# Changing a minibinder against a bacterial pseudouridine synthase

The starting design is a 63-residue minibinder that lays its first strand alongside a strand of the target, a bacterial pseudouridine synthase. Its second helix covers the neighboring, largely hydrophobic surface.

Target: MYGFTLHRVAETNVPLRDFLMTDCGISRKMLTQVKHGGLILVNGEPRTVRYDVLPGDAVTVHFPIERPAAAMVRSSRPLNVLYEDDYLLAVDKPPGIATIPSRLHPTDTLANAVLGYYERIGLSSAIHVINRLDRDTSGVVLFAKYAYVHHRFSELQKSGGLTRTYVALVEGVVEPQTIDAPIGRAEHSIMERVVTEDGQHAVTHVRQTVSYGDVSALTIQLETGRTHQIRVHLRHLGHPLIGDTMYGGDTRLPRHALHSLDATFRHPLTDERVTVTAPIPDDFQQLLT

Starting design: MRLRVYSEFSDDYERLSEIMNDLYSDDPAALAFAIIELAAENPGRRITEEDIRRAAEEVARRR

Structure prediction before any mutation:
């Protein structure tokens, strides 16, 4: 039994290996997996990667079925599914759970819930997370249902084909601006991050702001994805997120006021433009009375 | 209570803020988030007077 299946038509006369790796975007690692547990057909006939394809040849690649890590626990936590097709799943992550398992959060994460969801819909696959959110950040998280799809999405991200927008609530008035400031670890904390000259490159764009009373709602887009980046950069501006007590925010919310509002991308397999939106959460709306 | 709008892609913040306050809503917080949601749907484009009017209509329709 196989998992993901790719169908392509060859347009030039090349070795099958070159066609698969270049035209089909199959990495060397994935090709090895196909050779050991999958099947490659040209015009319905099994062929090795040394076969020469001709223009018009129908190439089918059956990838091996994927299985989750044996130690990964399924969770029965319900998912708020925002978008789903055969290849992708987008969910609205609630605050208070981690995106992926870790030593501190081994079993009740969004990824554990997605694995439980896969079991309920009869999908045998590993978890492929496209983006991570901090534990108390809410909103859109994208998953690829197959390693090939995740790889193609990863290439899309490198070329700027994924736009993600956050909403942040801060105290005071903030005008649109770009925060270009490197981020590193704080010396006295395992978890805390700080702007520091010897840190890693980090760029955060504040695109629009709307101020109401003493609070501003910001739309934010990132060029980079460093740990706690938005939280650290907003602290650096002197406008930490409301509720972000680690980075100097107040306690008007019991969590930092950050929400992954939407993701827009060209689908890596269908080339259709997809926009996924997680609505502004109720706790944000109640904060502005 | 004054609402103020700033956009990286527009220099007419004063005009937009005046329009938003002239369109006064019984729920200015909802108007603020409706504008933010509208802006996020079209990243990189200017916030226009029409955008603000559409956001106000959306808030009114939610009643």
């Amino acid at each position: 039994m196989y998992g993901f299946t790719l169908h392509r038509v060859a347009e030039t006369n090349v070795p099958l290996r070159d066609f698969l790796m270049t035209d089909c975007g199959i990495s060397r690692k994935m090709l090895t997996q196909v050779k050991h547990g999958g099947l490659i057909l040209v015009n319905g006939e099994p062929r090795t990667v040394r076969y020469d394809v001709l223009p018009g040849d129908a190439v089918t690649v059956h990838f091996p079925i994927e299985r989750p890590a044996a130690a990964m626990v399924r969770s029965s936590r319900p998912l708020n599914v925002l978008y789903e097709d055969d290849y992708l799943l987008a969910v609205d992550k609630p605050p208070g759970i981690a995106t992926i398992p870790s030593r501190l959060h081994p079993t009740d994460t969004l990824a554990n819930a997605v694995l439980g969801y896969y079991e309920r819909i009869g999908l045998s696959s590993a978890i492929h997370v496209i983006n991570r959110l901090d534990r108390d950040t809410s909103g859109v998280v994208l998953f690829a249902k197959y390693a090939y799809v995740h790889h193609r999405f990863s290439e899309l991200q490198k070329s700027g084909g994924l736009t993600r927008t956050y909403v942040a609530l801060v105290e005071g008035v903030v005008e649109p601006q770009t925060i270009d400031a490197p981020i590193g670890r704080a010396e006295h904390s395992i978890m805390e991050r700080v702007v520091t000259e010897d840190g890693q490159h980090a760029v955060t764009h504040v695109r629009q702001t709307v101020s109401y009373g003493d609070v501003s709602a910001l739309t934010i887009q990132l060029e980079t994805g460093r740990t706690h980046q938005i939280r650290v950069h907003l602290r650096h501006l002197g406008h930490p997120l409301i509720g972000d007590t680690m980075y100097g925010g107040d306690t008007r919310l019991p969590r930092h006021a950050l929400h992954s509002l939407d993701a827009t991308f060209r689908h890596p397999l269908t080339d259709e433009r997809v926009t996924v939106t997680a609505p502004i959460p109720d706790d944000f709306q109640q904060l502005l009375t | 209570m004054r609402l103020r709008v700033y956009s990286e892609f527009s220099d007419d913040y004063e005009r937009l803020s005046e329009i938003m306050n002239d369109l006064y809503s019984d729920d200015p917080a909802a108007l603020a988030f409706a504008i933010i949601e509208l802006a996020a749907e079209n990243p990189g484009r200017r916030i226009t007077e029409e955008d603000i009017r559409r956001a106000a209509e959306e808030v009114a329709r939610r009643r």

All structures and outcomes here come from computation, not an assay. Each mutant is compared with the template, meaning the best design so far. Residues numbered up to 63 are the binder's, and higher numbers are the target's.

## Phenylalanine 33 to tyrosine, alanine 40 to valine, arginine 45 to isoleucine

On the second helix, Phe33 sits against Leu169, Ile280, Phe284, Gln285 and Leu288, and Ala40 against Thr165 and Leu261. Loop residue Arg45 grazes Gln208.

Together, these changes seem to hurt predicted binding badly. The mutant has no reliable placement. A buried hydroxyl or crowding at position 40 could be responsible.

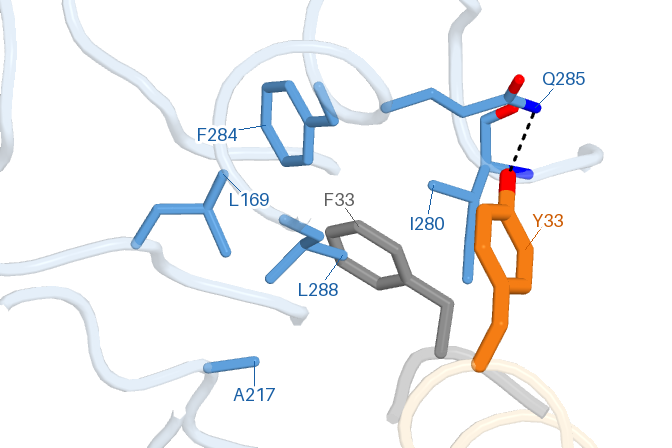
Phenylalanine 33 to tyrosine near Leu169, Ile280 and Phe284, with the old side chain gray, the new one orange and target residues blue. Only one of the repeated predictions is pictured each time, with dashes for its possible hydrogen bonds; some don't hold up in repeat predictions, and the text doesn't count them.

## Arginine 2 to lysine, glutamate 37 to aspartate, glutamate 41 to arginine

Arg2 skims Ser211 through Gly213. On the second helix, Glu37 touches Ile280 and Glu41 just reaches Asp262.

This mutant is predicted to bind more strongly and becomes the template. Lys2 and Asp37 keep the old contacts, while Arg41 rests on Thr277. Removing a negative charge near Asp262 may help, though that change is not isolated.

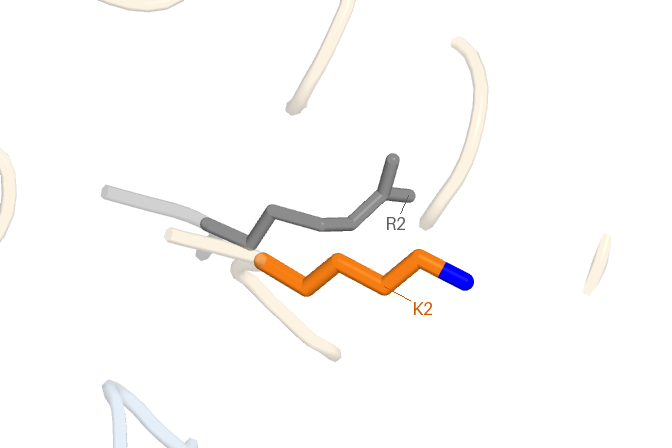
Arginine 2 to lysine, with no target residue close enough to draw.

## Arginine 4 to serine

Arg4, on the strand, makes a backbone hydrogen bond with Ser211.

Predicted affinity is reduced, so the template stands. Ser4 keeps the bond, leaving the drop unexplained by contacts. Perhaps arginine's length or charge matters.

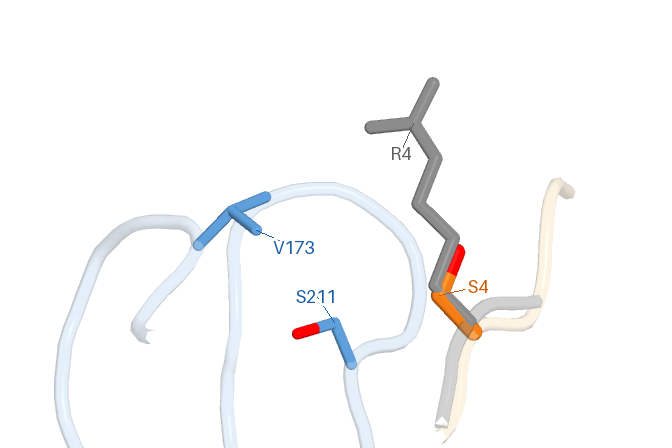
Arginine 4 to serine beside Val173 and Ser211.

## Glutamate 8 to glycine, phenylalanine 9 to arginine, aspartate 27 to glutamate

Glu8 holds Arg207 through a salt bridge and a backbone hydrogen bond. Phe9 leans on Arg207 and Gln208, while Asp27 has no lasting partner.

The model suggests lower affinity, and the changes are dropped. Gly8 only brushes Pro176, and neither Arg9 nor Glu27 engages the target. Losing the grip on Arg207 is the likely cost.

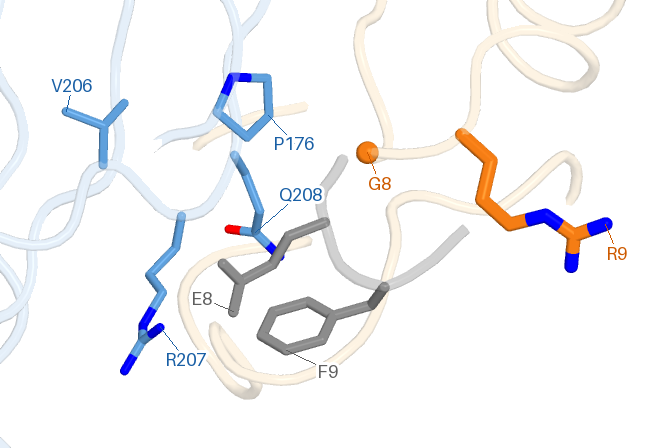
Glutamate 8 to glycine and phenylalanine 9 to arginine, with Pro176, Arg207 and Gln208.

## Lysine 2 to leucine, aspartate 27 to serine, arginine 41 to lysine

Lys2 lies loosely beside Ser211 through Gly213, Asp27 is free of the target, and Arg41 touches Thr277.

This set seems to hurt modelled binding severely and is discarded. No dependable pose emerges, and the modest original contacts don't explain why.

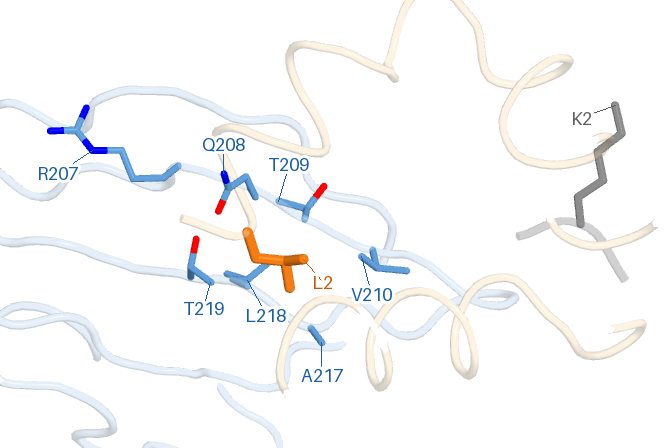
Lysine 2 to leucine, overlaid on the template's pose, with target residues including Arg207 through Val210.

## Phenylalanine 33 to leucine

In this template, Phe33 nestles against Leu169, Phe284 and Leu288.

The leucine mutant is expected to bind less strongly, so phenylalanine stays. Its pose is uncertain. Leucine is hydrophobic too, but its shorter, branched shape may fit this patch poorly.

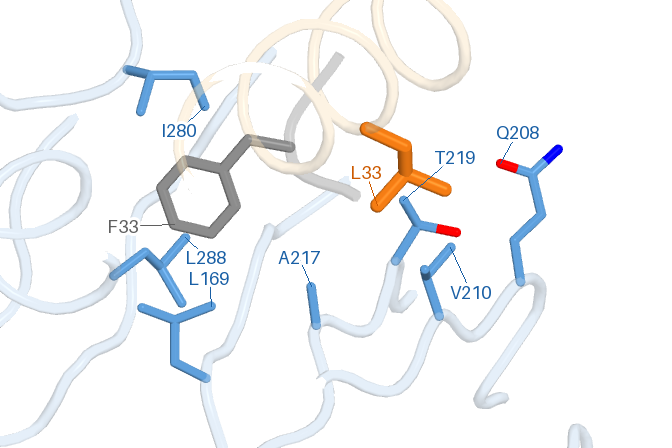
Phenylalanine 33 to leucine among Leu169, Ile280 and Leu288.

## Valine 5 to leucine

Val5, on the strand, rests against Val210.

Predicted affinity is greatly improved, making this the template. Leu5 itself only grazes Thr209 and Val210, but Tyr6 now reaches Val173 and Ser7 meets Gln208, which Ile36 and Ala39 leave. The gain belongs to this change and may be indirect, through a better-seated strand.

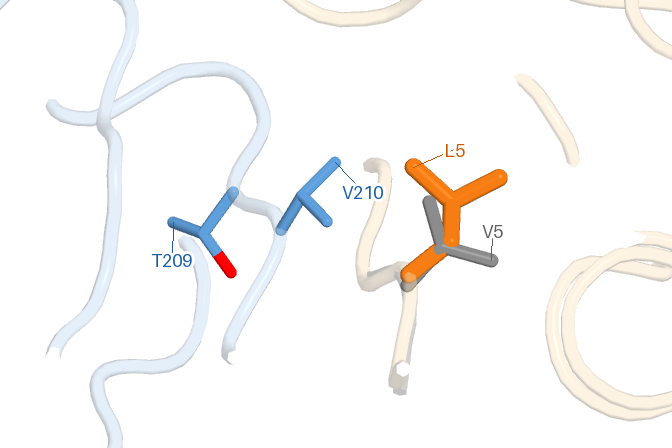
Valine 5 to leucine next to Thr209 and Val210.

## Tyrosine 6 to phenylalanine, proline 43 to serine, isoleucine 47 to methionine

Tyr6 covers Val173, Glu175 and Pro176, and its backbone bonds to Thr209. After the second helix, Pro43 touches Thr163 and Ile47 brushes Gln208.

The model suggests far lower affinity, so the template stays. The mutant cannot be placed with confidence. Losing the hydroxyl or the proline's rigidity might contribute.

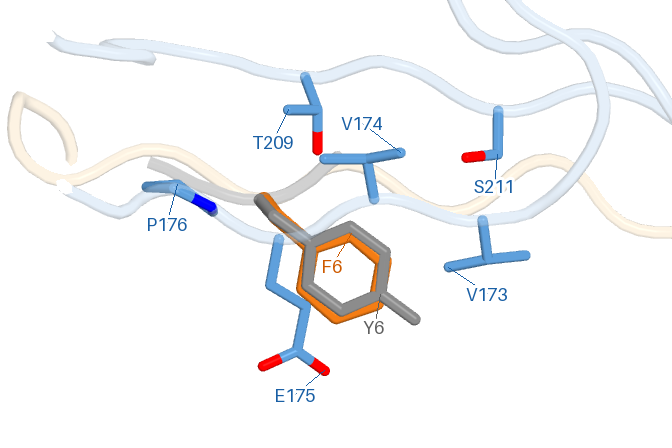
Tyrosine 6 to phenylalanine near Val173, Glu175 and Pro176.

## Tyrosine 6 to arginine, serine 25 to glycine, alanine 29 to lysine

Tyr6 has the same partners, and loop residue Ser25 has none. Ala29, early in the second helix, touches Tyr212 and Leu288.

The trio seems to help predicted binding and is carried forward. Arg6 keeps Pro176 and the Thr209 bond, Gly25 stays clear, and Lys29 keeps Tyr212 while hydrogen bonding to the Leu287 backbone. Arg4 also gains a salt bridge with Glu175. These polar links plausibly help, but the credit is shared.

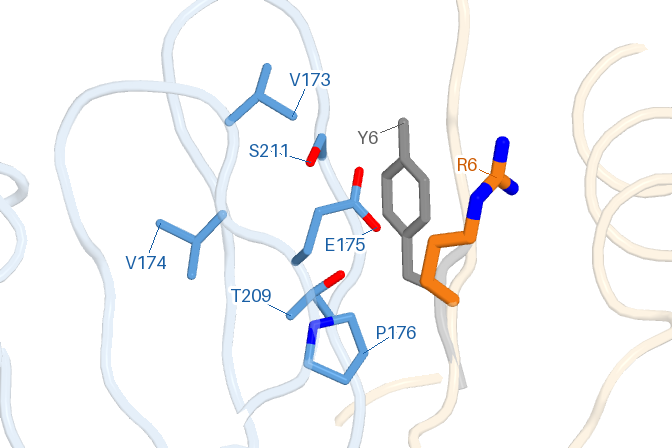
Tyrosine 6 to arginine near Glu175, Pro176 and Thr209.

## Glutamate 8 to leucine, phenylalanine 33 to leucine, isoleucine 35 to valine

Glu8 pairs with Arg207, Phe33 now contacts Leu169, Tyr212, Ala217 and Phe284, and Ile35 touches Val210.

This mutant is predicted to bind less strongly and is set aside. Leu8 keeps the backbone bond but cannot form the salt bridge. Leu33 shifts toward Ile280, Gln285 and Leu288, Val35 hardly reaches Val210, and Arg4 loses Glu175. Any of these could cost binding.

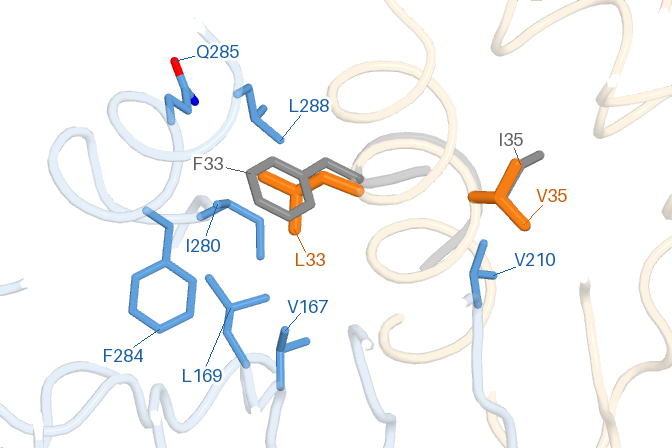
Phenylalanine 33 to leucine and isoleucine 35 to valine, with Leu169, Val210 and Leu288.

## Isoleucine 19 to leucine, phenylalanine 33 to methionine

Ile19, in the first helix, makes no persistent target contact. Phe33 again lies against Leu169, Tyr212, Ala217 and Phe284.

Computed affinity is improved, and both changes join the template. Met33 fits among Val167, Leu169, Ile280 and Leu288, while Leu5 and Met20 settle onto Val210. Methionine's flexible chain may follow this surface better, though Leu19, still off the interface, could act through the fold.

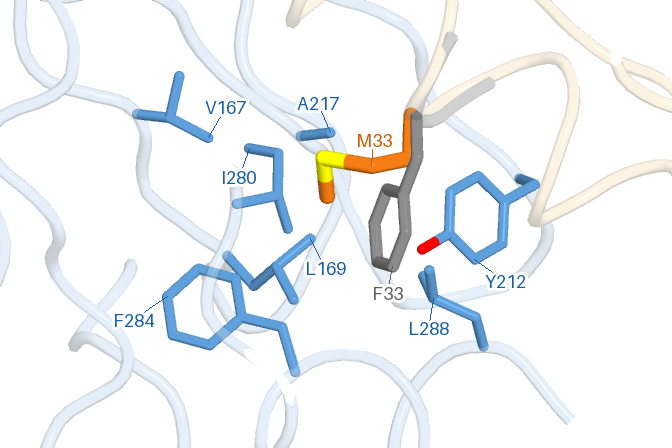
Phenylalanine 33 to methionine among Val167, Leu169, Ile280 and Leu288.

## Methionine 1 to leucine, arginine 6 to histidine, proline 43 to glutamate

Met1 touches Tyr212 and Pro43 touches Thr163. Arg6, besides its Pro176 and Thr209 contacts, now forms a salt bridge with Glu175.

The model suggests much lower affinity, and nothing is kept. Leu1 leaves Tyr212 and His6 loses the salt bridge. Glu43 gains one with Arg273 and a backbone bond to Gln221, which apparently cannot compensate.

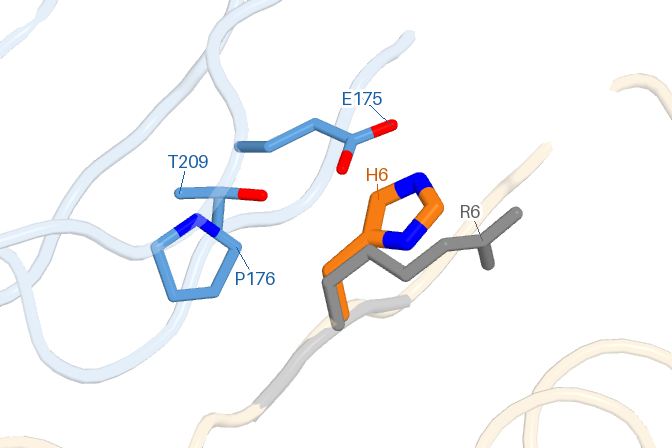
Arginine 6 to histidine beside Glu175, Pro176 and Thr209.

## Arginine 4 to valine, proline 43 to asparagine

Arg4 pairs with Glu175 and the Ser211 backbone, while Pro43 rests on Thr163.

The pair seems to hurt predicted binding and is left out. Val4 keeps only the backbone bond, although Asn43 adds hydrogen bonds to Thr163 and Asp262. The lost charge would fit the serine result at position 4, but removing proline may also matter.

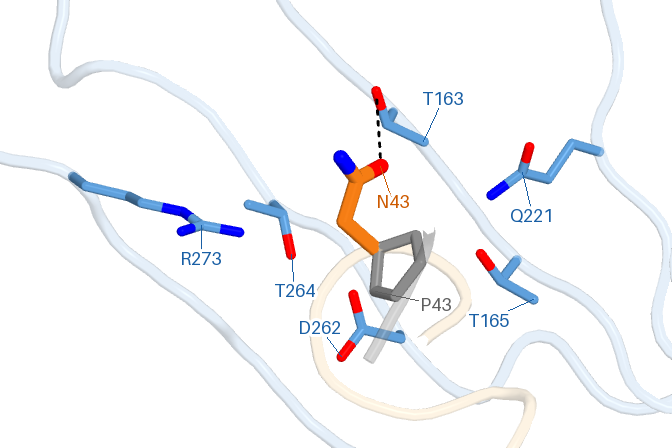
Proline 43 to asparagine near Thr163, Asp262 and Thr264.

## Methionine 33 to glutamine

Met33 is surrounded by Val167, Leu169, Ile280 and Leu288.

The glutamine mutant is expected to bind far less strongly, so methionine stays. No trustworthy pose is found. Glutamine is similar in size, suggesting that its polar amide is unwelcome here.

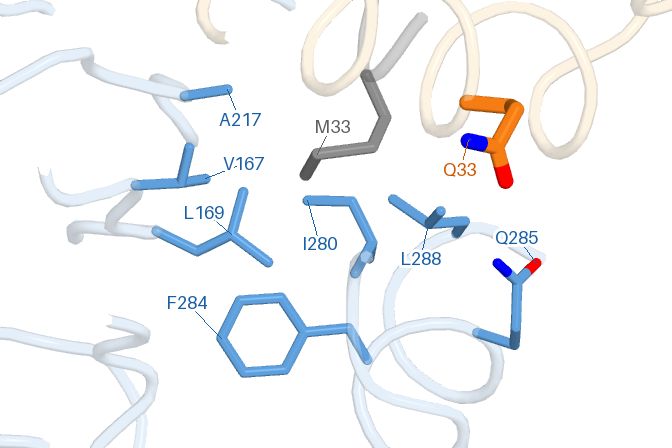
Methionine 33 to glutamine, overlaid on the template's pose, with Val167, Leu169, Ile280 and Leu288.

## What this target wants

The best design is the template carrying Leu19 and Met33, along with Lys2, Leu5, Arg6, Gly25, Lys29, Asp37 and Arg41. It has a confidently modelled interface and is predicted to bind far better than the start.

Final design: MKLRLRSEFSDDYERLSELMNDLYGDDPKALAMAIIDLAARNPGRRITEEDIRRAAEEVARRR

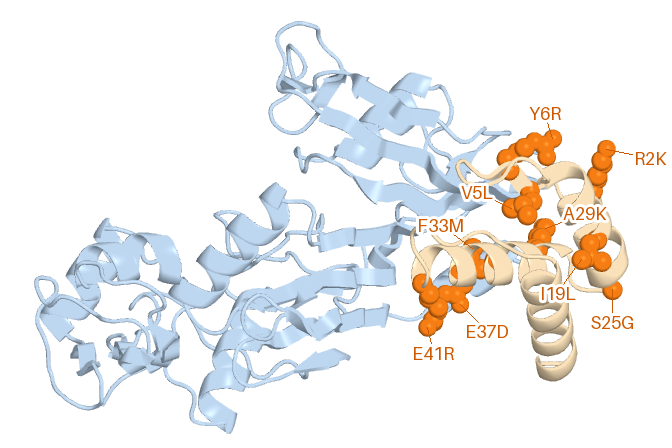
The final complex, with the target pale blue, the binder pale orange and changed side chains as orange spheres.

The predictions favor a strand whose backbone pairs with Arg207, Thr209 and Ser211, with arginines at 4 and 6 facing Glu175, leucine at 5 by Val210, and glutamate at 8 meeting Arg207.

On the helix, they favor methionine at 33 in the hydrophobic patch, with Ile36, never varied, spanning the target's sheet. Lys29 and Arg41 line the edges, and Ala40 and Pro43 look worth keeping, though all four were changed only in combinations.

They argue against leucine or a polar side chain at 33, and against giving up the salt bridges to Glu175 and Arg207.